Our target is a protein encoded by plasmid pARN4 of Sulfolobus islandicus, or possibly one domain of that protein. Its site is a stretch of beta strands rich in hydrophobic side chains, bordered by loops and helices.

Here is the target: MEQQLIIYAGARKIRKNGKYYLITIKNETMRFLNNPKYVLVVLKYENKEIPIGVREIVKRRTTNSKGVFTIYTVSIPKYLTPYLKLNNLIDKKLDVILIPFDNLEVI

And here is the starting minibinder, 72 residues long: SLKLTIFKLIKLVMRKAKQVGDKDVMKKVKDIEKRAKKIKDKDAYPLFQELVKVFLKFLRENASNFKIKYDQ

Predicted structure:
Amino acid sequence: MEQQLIIYAGARKIRKNGKYYLITIKNETMRFLNNPKYVLVVLKYENKEIPIGVREIVKRRTTNSKGVFTIYTVSIPKYLTPYLKLNNLIDKKLDVILIPFDNLEVI
Amino acid sequence: SLKLTIFKLIKLVMRKAKQVGDKDVMKKVKDIEKRAKKIKDKDAYPLFQELVKVFLKFLRENASNFKIKYDQ
Repeated sequence: MEQQLIIYAGARKIRKNGKYYLITIKNETMRFLNNPKYVLVVLKYENKEIPIGVREIVKRRTTNSKGVFTIYTVSIPKYLTPYLKLNNLIDKKLDVILIPFDNLEVI
Repeated sequence: SLKLTIFKLIKLVMRKAKQVGDKDVMKKVKDIEKRAKKIKDKDAYPLFQELVKVFLKFLRENASNFKIKYDQ
């Protein structure tokens, strides 16, 4: 059984949720990753790689006009917020690279 | 802590580099480990950036040995 080592999850903006900054993970991406609890998250903008860290994936339920949906999020550590703001990255579409951390063992 | 993350990632990268026989990556990761032991957690982010850069380059160069997926 092959393990998923790295996934390019497409580009998205960072979301603000109260005092936290979040990155959403699509359900399809979660399936490709085989539902990991932890991922190494790296953001990329104009060939700069900005590692976020190993983050817990948090399952959330949300509702819109189309119904109730499950989404998955990872948080950005608070100490990186000033760096992201100073470089005007909060409002930009960033490439998201995910590496499942608890599933990276290879025999 | 960020240093703990660095040491866990070092273990992973070293194991993967050994599996494919990439001695250059093994050397780079050992150097990063030595430097990580000498610094405080609050000063670790640039070293974490360096380690992630080594790891991602290693993965791209060895893509035939690891599964890489694109989610558009």

The binder begins with its first and third helices against the target and a short strand paired with a target strand. Every structure is computed, and every verdict on binding comes from prediction, not measurement. Each design makes one substitution in the best design so far, and we keep it only if it scores above that design.

## Design 1: F48N

We begin in the binder's third helix, where Phe48, resting on the target's Pro51 and Gly53, becomes asparagine. The design scores far below the start. No reliable pose emerges, so we can only infer that a small polar amide cannot replace the ring's broad hydrophobic face.

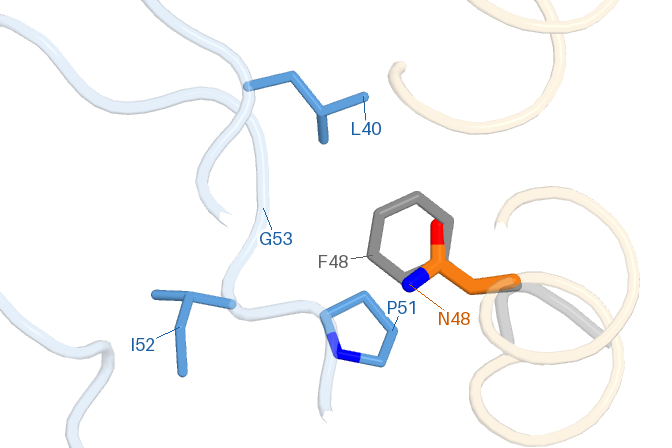
F48N is laid onto the earlier pose, with the old side chain gray, the new one orange, and target Leu40, Pro51, Ile52 and Gly53 blue. The close-ups each come from a single predicted structure, whose polar contacts are dashed; only those that persist from model to model count as bonds in the text.

## Design 2: L12I

In the first helix, binder Leu12 touches target Leu104. Changing it to isoleucine leaves us about level with the start. The new side chain keeps that contact and adds target Phe101, which suggests that either hydrophobic shape will serve.

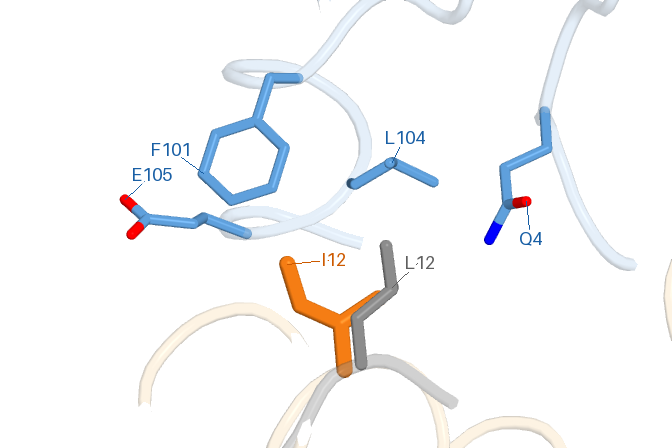
L12I is shown with target Gln4, Phe101, Leu104 and Glu105.

## Design 3: K16R

One turn along, binder Lys16 has no lasting contact with the target. With arginine there, the design scores about the same. Arginine hydrogen-bonds to the backbone of target Phe101 and Leu104, but the pose shifts and other first-helix contacts disappear, perhaps cancelling the gain.

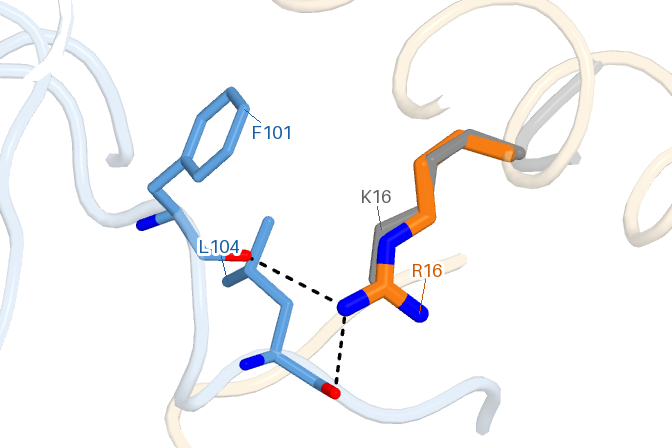
K16R appears beside target Phe101 and Leu104, with the old binder laid onto the new pose.

## Design 4: N65H

Binder Asn65, in the loop leading to the strand, has no steady partner on the target. We substitute histidine, and the design scores above the start, becoming the best design so far. Histidine only grazes target Gln3, while packing elsewhere is both gained and lost. The contacts offer no clear explanation, but N65H carries forward.

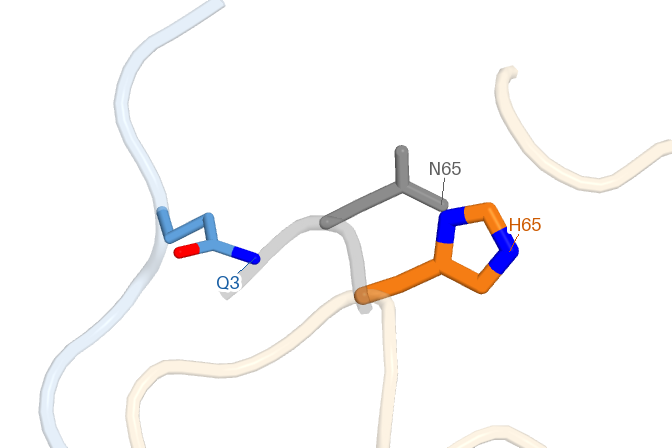
N65H is shown near target Gln3.

## Design 5: Y45T

Tyr45, in the binder's third helix, lies against target Pro51, Tyr79 and Leu80 and hydrogen-bonds to the backbone of that proline. What happens with threonine? It scores far below the best design so far. The binder takes a different pose, in which threonine just brushes target Tyr79. Threonine has a hydroxyl too, but probably lacks the reach to make the bond or cover the patch.

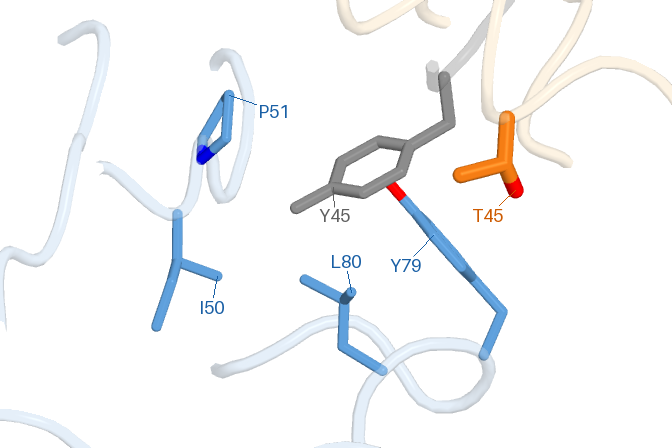
Y45T is shown among target Ile50, Pro51, Tyr79 and Leu80.

## Design 6: K16S

In the best design so far, binder Lys16 now hydrogen-bonds to the backbone of target Glu2. Shortening it to serine makes no real difference to how the design scores. Serine finds no regular partner, so the lysine's bond was probably worth little, as is common where water competes.

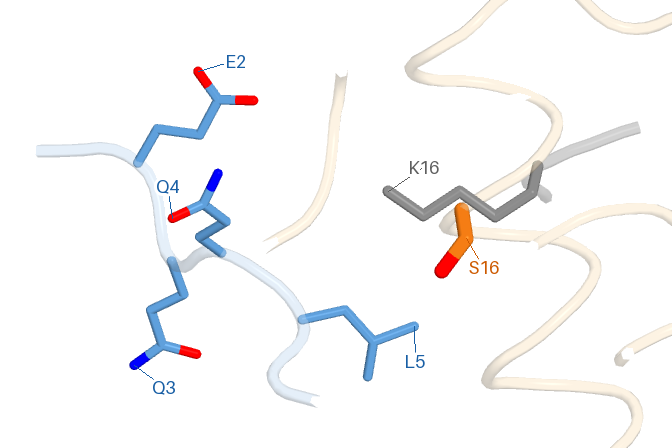
K16S is shown with target Glu2, Gln3, Gln4 and Leu5.

## Design 7: Q19K

Further along the first helix, binder Gln19, which hardly reaches target Met1, becomes lysine. This scores on a par with the best design so far. Lysine does form a salt bridge with target Glu2, but pairing charges near a chain end may barely repay the cost in lost water and mobility.

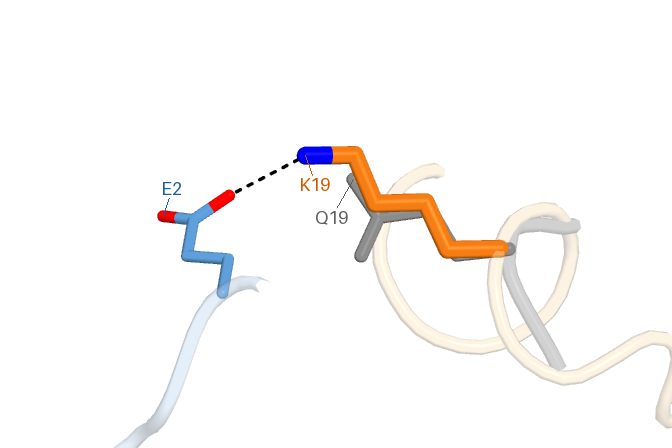
Q19K appears beside target Glu2, with the old binder laid onto the new pose.

## Design 8: V52L

Val52, midway along the binder's third helix, nestles against target Val42 and Pro51. Leucine adds one carbon and moves the branch outward. The result falls far below the best design so far. Leucine touches target Leu40 and Pro51 but not Val42, and the pose shifts. Both residues are hydrophobic, so shape is the likely problem.

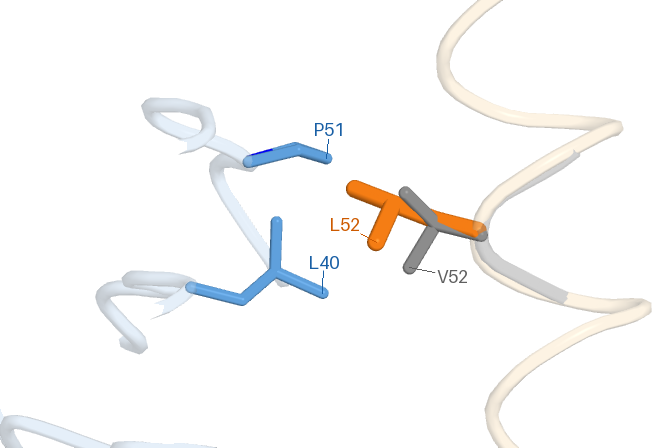
V52L appears with target Leu40 and Pro51, with the old binder laid onto the new pose.

## Design 9: L59M

Later in that helix, binder Leu59 contacts target Ile6 and Tyr8. Methionine in its place scores about level. It meets the same two residues, so its flexible nonpolar chain seems to do the same job.

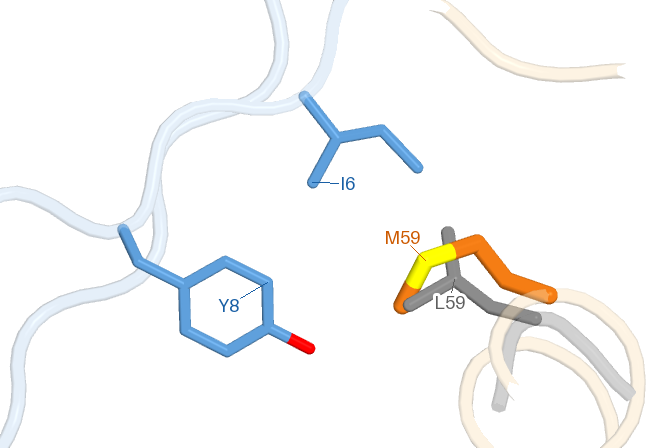
L59M is shown against target Ile6 and Tyr8.

## Design 10: V52I

We return to binder Val52, on target Val42 and Pro51, this time with isoleucine. The design roughly ties the best design so far. Isoleucine preserves both contacts and also reaches target Glu49. Notice that it has leucine's size but branches at the beta carbon, like valine. That branching may be what fits here.

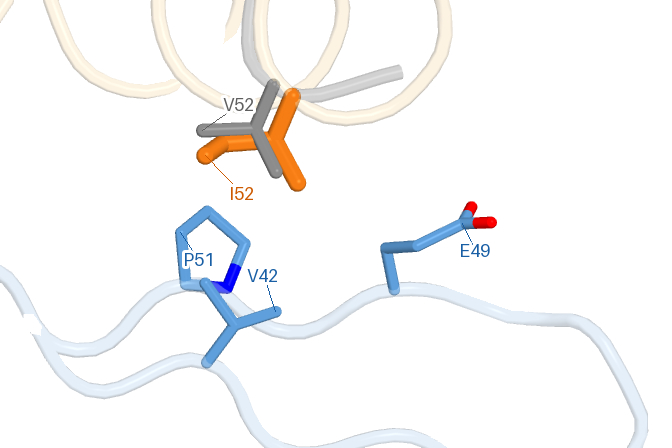
V52I is shown with target Val42, Glu49 and Pro51.

## Design 11: K69W

On the binder's strand, Lys69 pairs its backbone with target Ile6 and Tyr8 and leans on target Ile7 and Phe32. We swap in tryptophan, and the design scores much as before. The backbone bonds and both packing partners remain, suggesting that this position works mainly through its backbone.

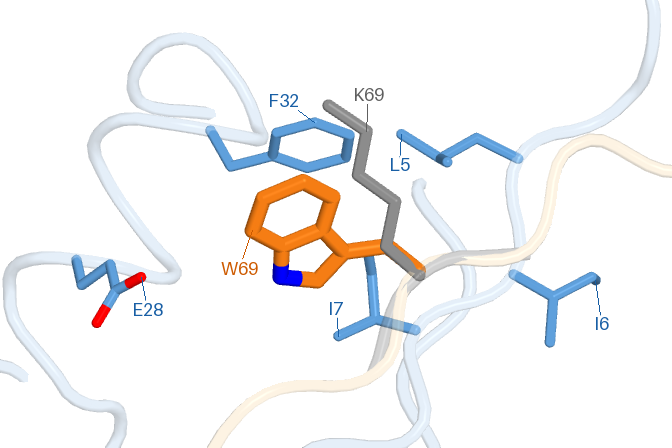
K69W is shown with target Leu5, Ile6, Ile7, Glu28 and Phe32.

## Design 12: F48E

Binder Phe48, now covering target Leu40, Pro51 and Gly53, becomes glutamate. This design scores below the best design so far. Glutamate keeps target Gly53 and hydrogen-bonds to the backbone of target Val54, but gives up the other two contacts, and binder Tyr45 loses its hydrogen bond. As with asparagine, a polar group seems a poor trade for the ring.

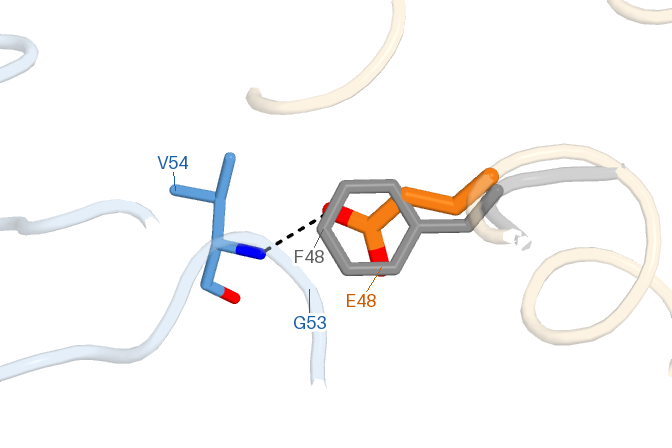
F48E appears by target Gly53 and Val54, with the old binder laid onto the new pose.

## Design 13: Q19N

Binder Gln19, in glancing contact with target Met1, is shortened to asparagine. The outcome is essentially unchanged. Asparagine makes no sustained contact, and taken with the lysine result, this suggests that the position contributes little.

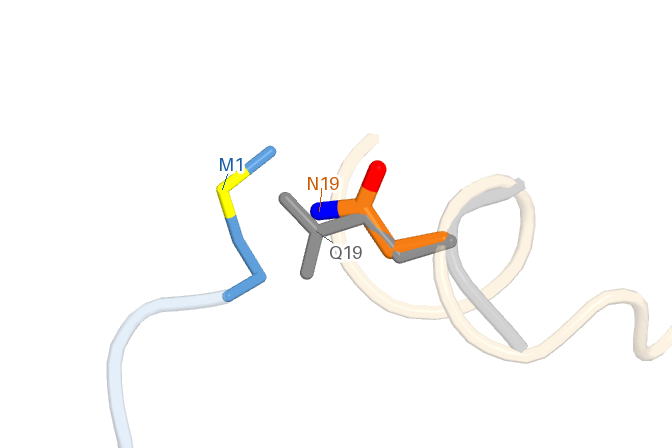
Q19N appears near target Met1, with the old binder laid onto the new pose.

## Design 14: Y45N

Now asparagine replaces binder Tyr45, which bonds to the backbone of target Pro51 and sits against that proline, Tyr79 and Leu80. The design lands far below the best design so far. The pose shifts, and asparagine holds no steady contact. Like threonine, it can form hydrogen bonds but is probably too short to stand in for the aromatic ring.

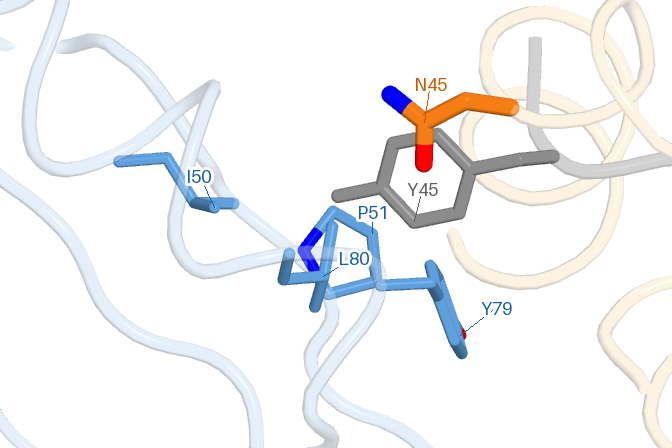
Y45N is shown with target Ile50, Pro51, Tyr79 and Leu80.

## Design 15: V52E

At binder Val52, still against target Val42 and Pro51, the substitution is glutamate. It scores far below the best design so far, and the binder cannot be placed with confidence. A likely reason is the cost of burying a charge against nonpolar side chains, along with the loss of valine's compact shape.

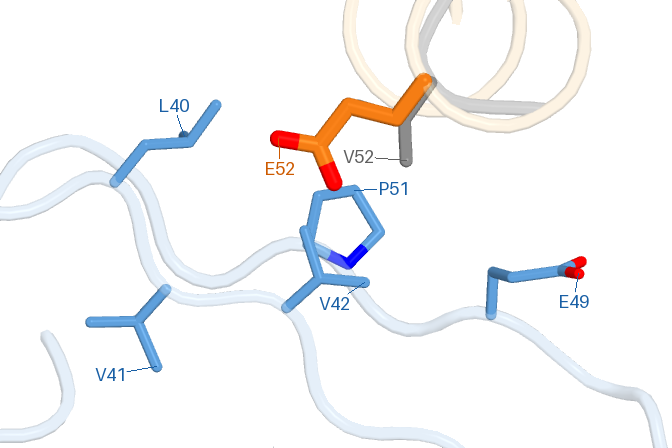
V52E is laid onto the earlier pose, among target Leu40, Val41, Val42, Glu49 and Pro51.

## Design 16: K53S

Next door, binder Lys53 only skims target Glu49. With serine here, the design scores above the best design so far, so K53S joins N65H. Serine hardly touches that glutamate either. Elsewhere, binder Leu9 picks up target Phe101 while some other packing is lost, so the contacts leave the gain unexplained.

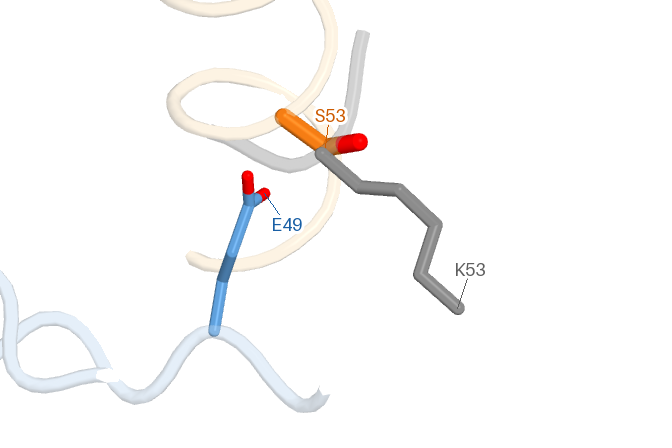
K53S is shown beside target Glu49.

## Design 17: L59V

In this new background, binder Leu59 makes only faint contact with target Ile99. We change it to valine, which scores above the best design so far and is kept. Val59 and binder Phe55 both settle onto target Ile6, and binder Gln49 gains a hydrogen bond to the backbone of target Glu49. The shorter side chain may let the helix seat better than leucine or methionine does, although methionine was tried before K53S.

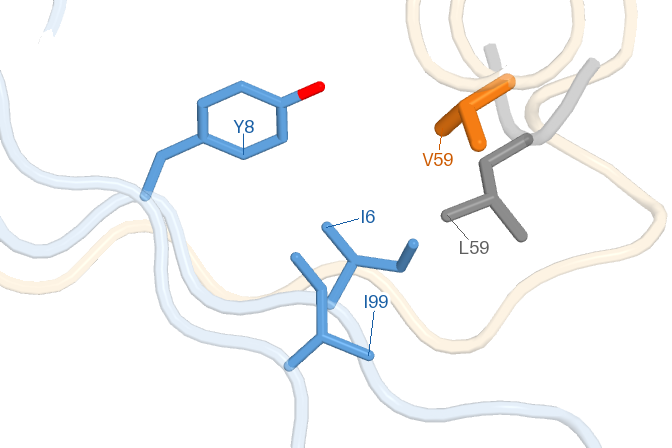
L59V is shown with target Ile6, Tyr8 and Ile99.

## Design 18: I68V

On the binder's strand, Ile68 rests against target Tyr8. Trimmed to valine, it scores about even with the best design so far, so isoleucine stays. Valine reaches the same tyrosine, and the extra methyl group appears dispensable.

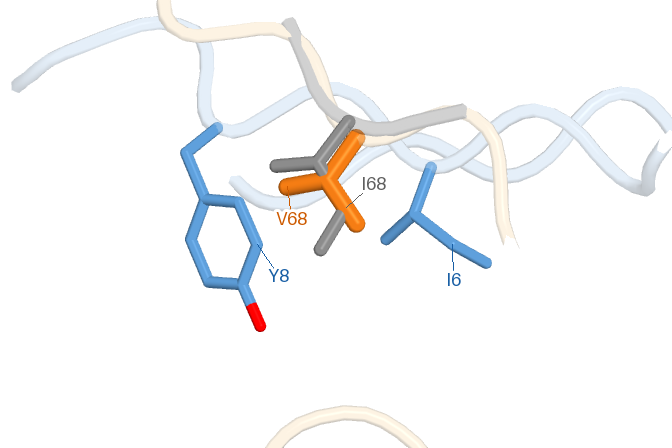
I68V is shown with target Ile6 and Tyr8.

## What the predictions favor

The best design overall is design 17, which carries N65H, K53S and L59V. It scores far above the start, and its interface is predicted with confidence.

Here is its sequence: SLKLTIFKLIKLVMRKAKQVGDKDVMKKVKDIEKRAKKIKDKDAYPLFQELVSVFLKFVRENASHFKIKYDQ

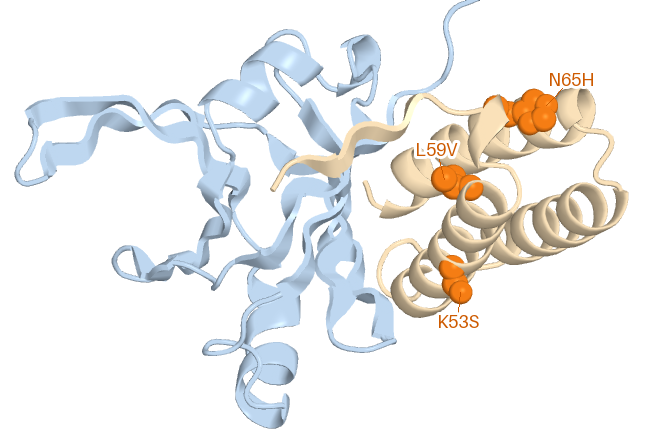
The whole final complex shows the target in pale blue and the binder in pale orange, with the side chains from K53S, L59V and N65H as orange spheres.

So what does this target want? The predictions favor a hydrophobic helix face around target Pro51, carried by binder positions 45, 48 and 52. They favor tyrosine at 45, for both packing and a bond to the target backbone, phenylalanine at 48, and beta-branched valine or isoleucine at 52. Further along the binder, they prefer a compact valine at 59, next to target Ile6, along with serine at 53 and histidine at 65, for reasons the contacts do not reveal.

The modelled interface also pairs the binder's strand with the backbone of target Gln4, Ile6 and Tyr8, and it tolerates the substitutions tried at binder positions 68 and 69. New polar contacts from binder positions 16 and 19 bring no predicted gain in binding. What the predictions tell us to avoid in the binder is a small polar residue at 45, a polar or charged one at 48, and either glutamate or leucine's differently branched shape at 52.